# Designing a nanobody against a Lactobacillaceae prophage protein

A surface that mixes charged, polar and oily groups poses a chemical problem: a binder must cover the oily parts while repaying every polar group for the water it loses. Our target, a prophage protein from Lactobacillaceae (possibly one domain of it), presents such a mixture.

Target: MYVKKKVEVNQLNFLVSEKVTSFTQTVDDTNYNVQTDGLGHKIIPAGTVYPTNDAKAIGVTYNEVDVTEGKQPVAVIQEGWLLGQHLPVAPSADAIKAMTTIHFKDIADLSTGTSGGQTGG

Starting nanobody: EVQLVESGGGLVQAGGFLRLSCELRGSSLSNVLIAWFRQAPGKEREFVAGMIDIEFYTEFVKGRFTISRDNAKSTVYLQMSSLKPEDTAIYFCARNDQGIFSLSHSDFPYWGRGTQVTVSS

Computed backbone of the complex, before any changes:
Amino acid sequence: MYVKKKVEVNQLNFLVSEKVTSFTQTVDDTNYNVQTDGLGHKIIPAGTVYPTNDAKAIGVTYNEVDVTEGKQPVAVIQEGWLLGQHLPVAPSADAIKAMTTIHFKDIADLSTGTSGGQTGG
Amino acid sequence: EVQLVESGGGLVQAGGFLRLSCELRGSSLSNVLIAWFRQAPGKEREFVAGMIDIEFYTEFVKGRFTISRDNAKSTVYLQMSSLKPEDTAIYFCARNDQGIFSLSHSDFPYWGRGTQVTVSS
């Protein structure tokens, strides 16, 4: 018997401030960042670059979401100040460039803290 | 017990505006997700906008609707502008459990009775 996982309203460690704006998008189990939890649920973590971590990126998910039973709504932050080092997967350079209204306060540290990425210093 | 009392619906011409109110009785707004959903005939309830401290919107209403709150009055507002015939629906105010986040109507335990918004062309 599966119980749908409830997502708590948490203090998210990747927000610099509460001054963010989110828009509802859809996700399902084809998302690149789906994780399987200990109960077999397919979960997309909060802080996921959406829809993909590349030049198509439009924002970062606010909440985790259980997509085990298919397509679900998710809040995607499209404007605001974030900490990229606190995301479950570091935003790529192409994603950062594409998300023109997302600002990473730790941008310099993203260049130095990620493996295999292009760095600015 | 917890009650949600909606007001402000009515008939309006396309391009017009309305302000919906949702008064929370028997509970405070602290750490509670208050959301507006709407339901057009023959459709499921769909998320419109929501608020804790952060504002959440469906993409379709981007730039036209604004959610806000007045903690002293335990009231959440939906300011609707540039209204279109497609916005015609019953608008419901809903509240989640304290500390719980969801955009899916099936996860909300507390609902108002709804207020009709009709936008004529």
């Amino acid at each position: 018997m599966y119980v749908k996982k409830k997502v708590e309203v948490n203090q998210l460690n990747f927000l610099v401030s509460e001054k963010v704006t989110s828009f509802t998008q859809t996700v399902d189990d084809t998302n690149y960042n789906v994780q399987t939890d200990g109960l077999g649920h397919k979960i997309i973590p909060a802080g996921t670059v959406y829809p993909t971590n590349d030049a198509k990126a439009i924002g970062v998910t606010y909440n985790e979401v259980d997509v085990t039973e298919g397509k679900q709504p998710v809040a995607v932050i499209q404007e605001g100040w974030l900490l990229g080092q606190h995301l479950p997967v570091a935003p790529s350079a192409d994603a950062i460039k594409a998300m023109t209204t997302i600002h990473f306060k730790d941008i310099a540290d993203l260049s130095t803290g990620t493996s295999g990425g292009q760095t600015g210093g | 017990e917890v009650q949600l009392v909606e007001s402000g619906g009515g008939l309006v011409q396309a391009g017009g505006f309305l302000r919906l109110s949702c008064e929370l009785r028997g509970s405070s707004l602290s750490n509670v997700l208050i959301a507006w959903f709407r339901q057009a005939p023959g459709k499921e309830r769909e998320f419109v906008a929501g608020m804790i401290d952060i504002e959440f919107y469906t993409e379709f209403v981007k730039g036209r609707f604004t959610i806000s709150r007045d903690n002293a009055k335990s009231t959440v507002y939906l300011q609707m502008s540039s209204l279109k015939p497609e916005d015609t629906a019953i608008y419901f105010c809903a509240r989640n459990d304290q500390g719980i986040f969801s955009l899916s109507h099936s996860d909300f335990p507390y609902w108002g009775r709804g207020t009709q918004v009709t936008v004529s062309s």

All structures and binding effects here are predictions, not measurements, and may be mistaken. Nanobody numbering is sequential, and residues are the binder's unless assigned to the target. Each step is compared with the working design, the best so far.

## Step 1: E to M at position 55, Y to M at position 57

The starting nanobody has no reliable placement, so these CDR2 residues have no known partners. The result is a predicted loss. The variant also lacks a dependable pose, leaving the cause unclear, and is dropped.

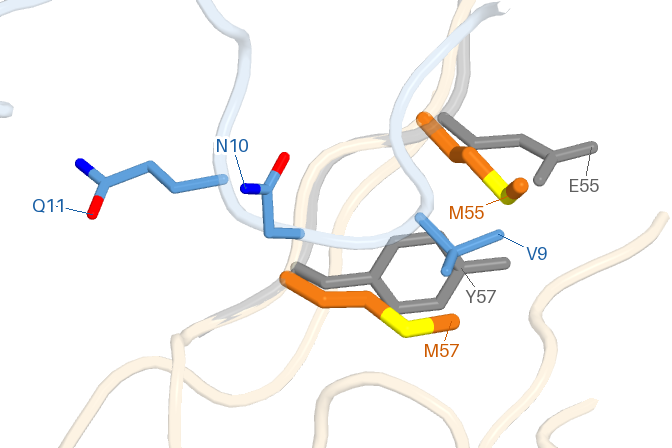
Both methionine substitutions near target V9, N10 and Q11, with the old binder overlaid on the new pose (old side chains gray, new orange, target blue). These views use one predicted model apiece and draw its polar contacts as dashes; the description keeps to bonds found in a majority of the models.

## Step 2: G to S at position 99, F to E at position 101

Neither CDR3 residue has assignable contacts. The modelled interaction gets weaker. Placement stays uncertain, offering no explanation, and we keep the original.

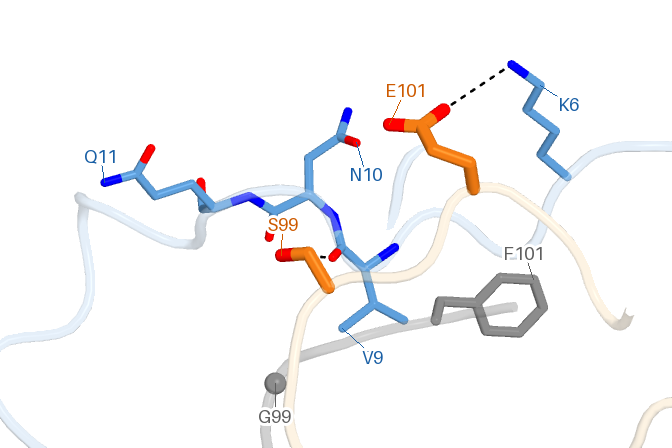
S99 and E101 substitutions near target K6 and V9 to Q11, old binder overlaid on the new pose.

## Step 3: I to M at position 54, Y to F at position 57

These CDR2 residues likewise lack defined partners. Though chemically mild, the pair is predicted to be harmful. No trustworthy pose emerges, and both are discarded.

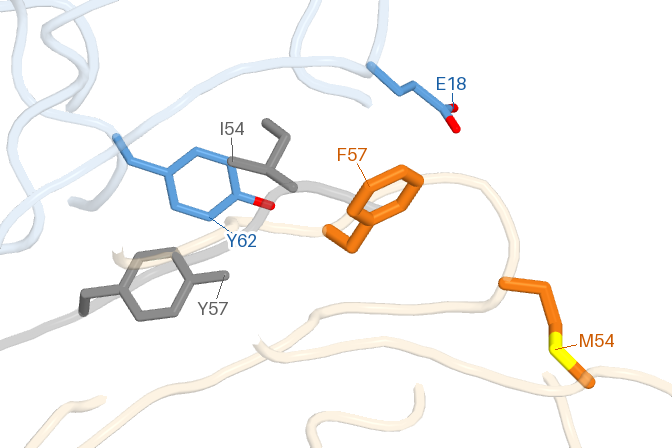
M54 and F57 substitutions near target E18 and Y62, old binder overlaid on the new pose.

## Step 4: I to V at position 34, D to E at position 53

I34 in CDR1 and D53 in CDR2 have no established contacts. This time there is a predicted gain, and both substitutions enter the working design.

A pose now emerges. E53 lies against target E18 despite their like charges, while V34 makes no lasting contact. Glutamate's extra reach may help, or valine may act indirectly.

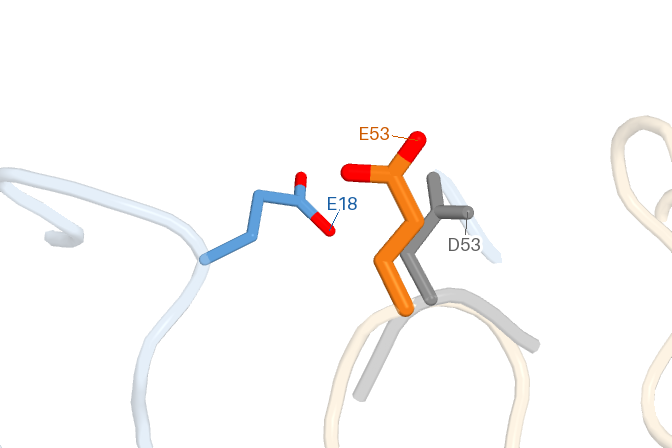
D to E at position 53, beside target E18.

## Step 5: E to A at position 53, S to T at position 104

E53 rests on target E18, and S104 in CDR3 grazes target K4, Q72 and P73. A large predicted loss follows, so neither is kept. The pose becomes unreliable. Glutamate's packing may outweigh its charge repulsion, although threonine could be responsible.

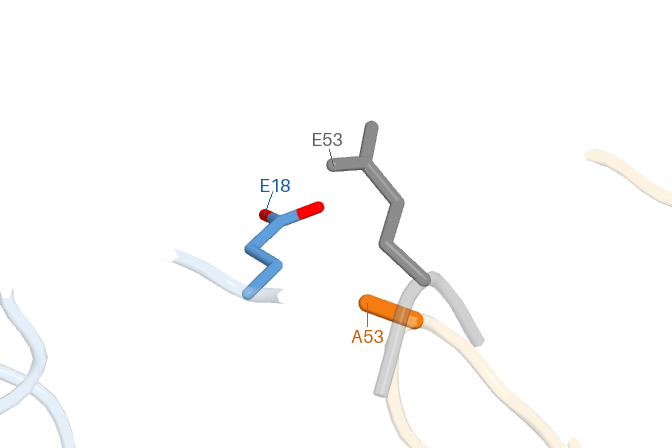
E to A at position 53, with target E18.

## Step 6: I to G at position 54, D to K at position 97

I54 leans on target E18, V20 and Y62; D97 in CDR3 has no regular partner. The modelled interaction gets much stronger, and both carry forward.

G54 forms a backbone-to-backbone hydrogen bond with target E18. Framework K62 gains a hydrogen bond to target Q78, and the close like-charge approach at E53 disappears. Glycine's smallness and flexibility plausibly let the main chains meet. K97 makes no consistent contact, but its charge reversal may contribute.

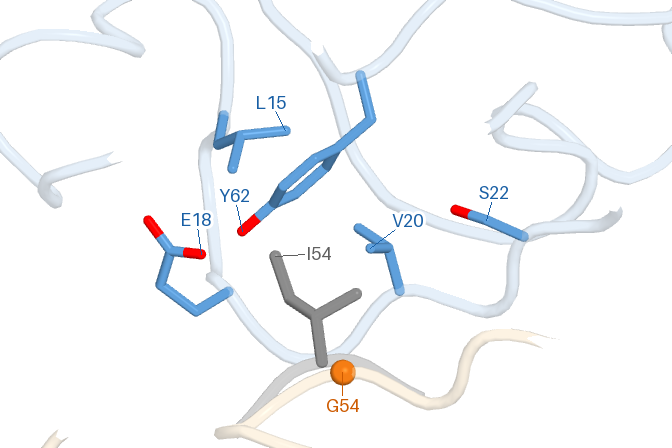
I to G at position 54, among target L15, E18, V20, S22 and Y62.

## Step 7: E to H at position 55, F to S at position 56

E55 pairs its backbone with those of target V20 and S22, while F56 nestles against target S22, Y62 and A75. The pair is predicted to be very harmful and is rejected. No dependable pose survives. Serine cannot fill the ring's space, a likely cost, though histidine may add to it.

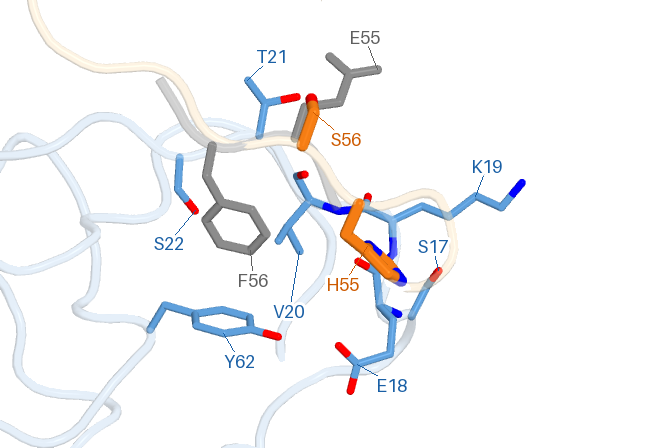
H55 and S56 substitutions overlaid on the earlier pose, near target S17 to S22 and Y62.

## Step 8: G to D at position 54, E to F at position 59

G54 bonds to target E18's backbone, and E59 in CDR2 hydrogen-bonds to target Q25. The modelled interaction weakens sharply, and the working design stands. Placement becomes uncertain. Phenylalanine cannot replace glutamate's hydrogen bond, and aspartate may crowd or repel target E18.

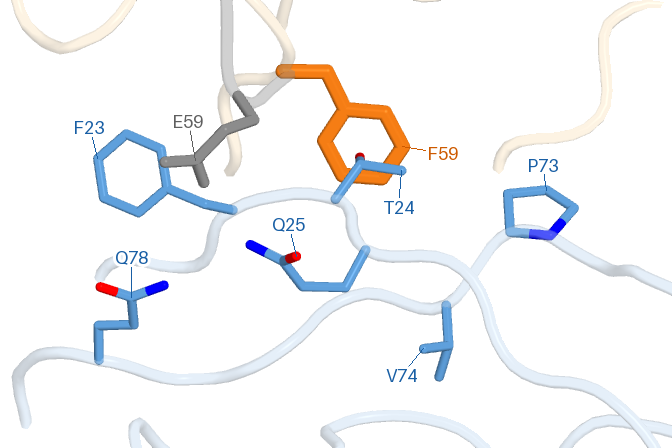
E to F at position 59, overlaid on the earlier pose near target F23, T24, Q25 and Q78.

## Step 9: T to Q at position 58, I to K at position 100

T58 in CDR2 brushes target F23 and T24; I100 in CDR3 rests on target K6. Together the substitutions are predicted to be helpful, and both stay.

Q58 packs against target T24, while K100 has no persistent partner. Glutamine's length may improve the fit, and the contact with target K6 appears dispensable.

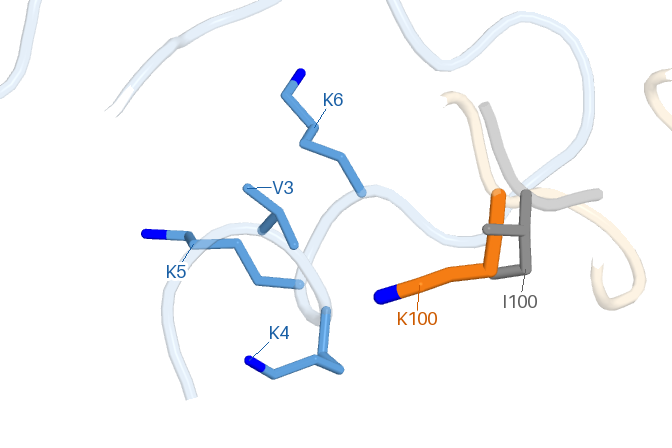
I to K at position 100, near target V3 to K6.

## Step 10: E to D at position 53, Y to T at position 57

E53 touches target E18. Y57 lies on target T21 and F23 and makes backbone hydrogen bonds with target S22 and T24. The predicted loss is large, and both are dropped. The variant has no secure placement. Each side chain shrinks, so either could sacrifice packing that steadies the backbone bonds.

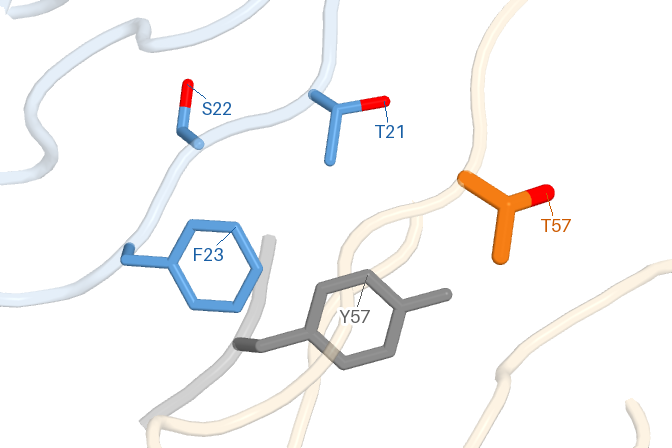
Y to T at position 57, overlaid on the earlier pose beside target T21, S22 and F23.

## Step 11: I to L at position 52, G to K at position 54

I52 in CDR2 just reaches target Y62, and G54 bonds to target E18. The modelled interaction gets far weaker, so we keep neither. The pose is again unreliable. Lysine complements the target's glutamate in charge, but space or flexibility may matter more here; leucine's share is unknown.

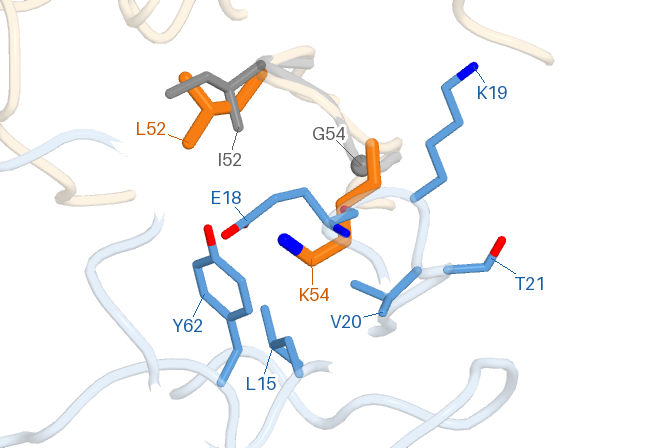
L52 and K54 substitutions overlaid on the earlier pose, near target L15, E18 to T21 and Y62.

## Step 12: E to H at position 55, Q to L at position 58

E55 hydrogen-bonds through its backbone to target V20 and S22, and Q58 contacts target T24. This combination brings a large predicted loss and is discarded. No credible pose remains. Histidine recurs from step 7, casting suspicion on it, but it is never tested alone.

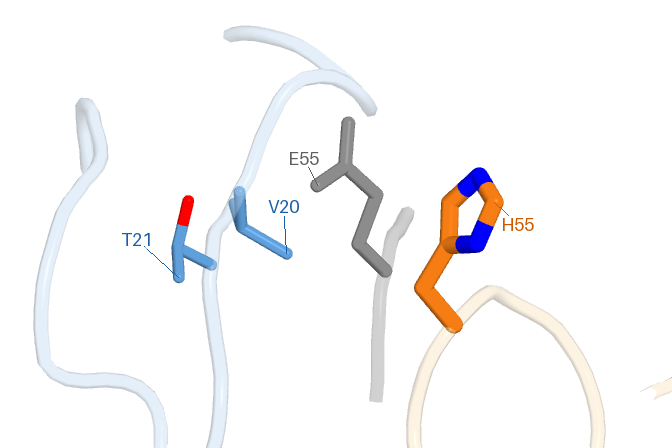
E to H at position 55, near target V20 and T21.

## Step 13: K to T at position 100, F to L at position 101

K100 has no fixed partner, whereas F101 covers target Y62, N63 and A75. These substitutions are predicted to be strongly harmful and are set aside.

T100 finds no partner either. L101 retains only target Y62, and L103 loses target P73 and V74. The ring probably both covers this patch and positions its CDR3 neighbor.

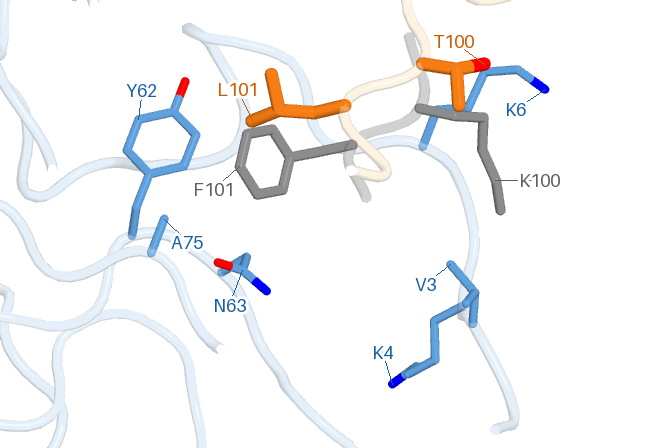
T100 and L101 substitutions, with target V3, K4, K6, Y62, N63 and A75.

## Step 14: L to Y at position 33, S to N at position 104

Neither L33 in CDR1 nor S104 now touches the target consistently. The modelled interaction gets stronger, and both join the working design. Y33 remains without a partner and N104 only skims target P73, so contacts do little to explain the gain.

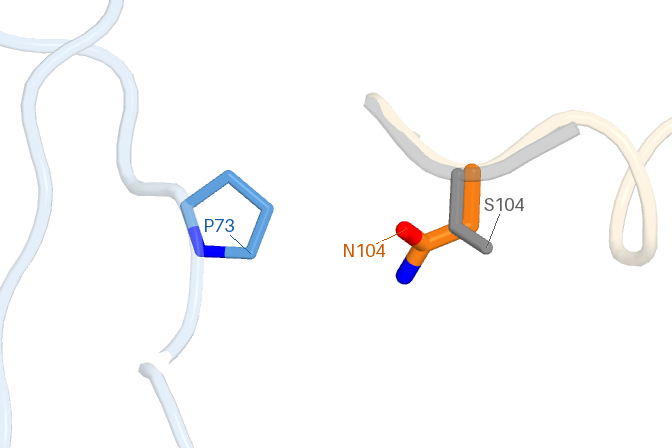
S to N at position 104, beside target P73.

## Step 15: G to Y at position 54, Y to W at position 57

G54 bonds to target E18, and Y57 runs along target T21 to T24. We see a large predicted loss and retain neither. The variant cannot be placed reliably. Added bulk at either position may hold the backbones apart.

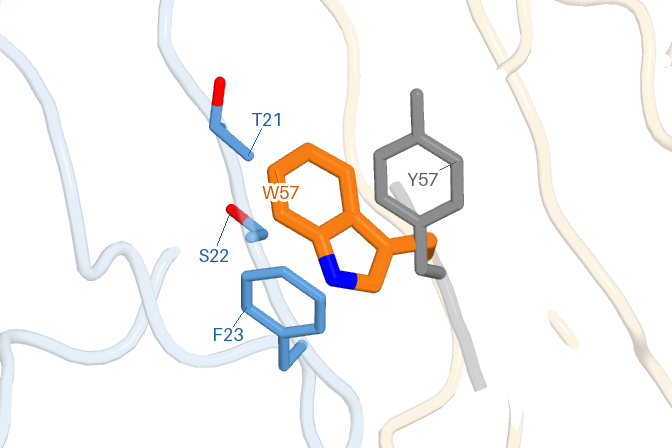
Y to W at position 57, overlaid on the earlier pose beside target T21, S22 and F23.

## Step 16: F to L at position 56, Q to P at position 98

F56 sits against target S22, Y62 and A75; Q98 in CDR3 has no stable contact. The modelled interaction becomes much weaker, and the variant is rejected.

L56 keeps target S22 and A75 but trades Y62 for F23 and T24, while P98 stays unengaged. F47 and Q58 gain packing and a hydrogen bond, respectively, with target T24, and I52 settles on target Y62. However, Y57 loses one hydrogen bond to target T24, K62 loses its bond to target Q78, and L103 leaves target A75. Leucine may shift the interface, or proline may distort CDR3. New contacts need not mean a better fit.

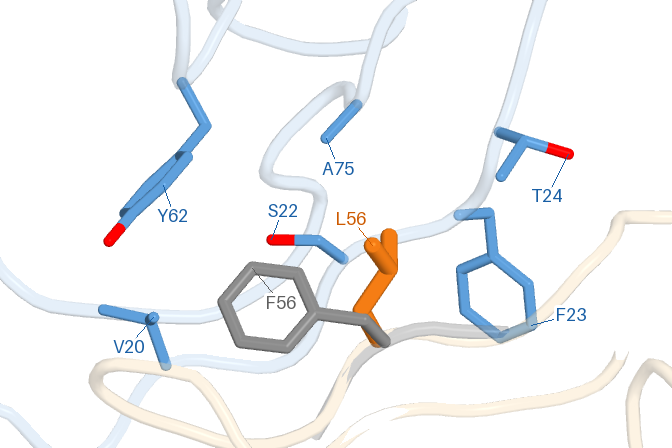
F to L at position 56, among target V20, S22 to T24, Y62 and A75.

## What this target asks of a binder

The best design comes from step 14 and carries the substitutions of steps 4, 6, 9 and 14. It shows a large predicted gain over the start, with a confidently modelled interface.

Final nanobody: EVQLVESGGGLVQAGGFLRLSCELRGSSLSNVYVAWFRQAPGKEREFVAGMIEGEFYQEFVKGRFTISRDNAKSTVYLQMSSLKPEDTAIYFCARNKQGKFSLNHSDFPYWGRGTQVTVSS

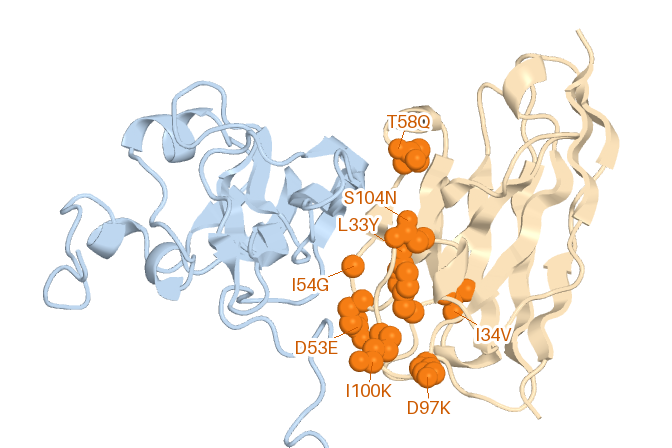
The final complex, target pale blue and binder pale orange, with side chains that differ from the start as orange spheres.

The predictions favor a CDR2 that pairs with the target's backbone from E18 through the strand to T24, using G54, E55 and Y57. They favor glycine at position 54, tyrosine at 57, and long polar side chains at 53, 58 and 59, which meet target E18, T24 and Q25. Framework K62 adds packing on target F23 and a hydrogen bond to target Q78.

They also favor phenylalanines at positions 56 and 101 around target Y62 and A75, with hydrophobic L103 covering target P73 to A75. They disfavor smaller residues in place of those rings, a side chain at 54, histidine at 55, shortening at 53 and resizing at 57. Because substitutions come in pairs, each individual preference remains an inference.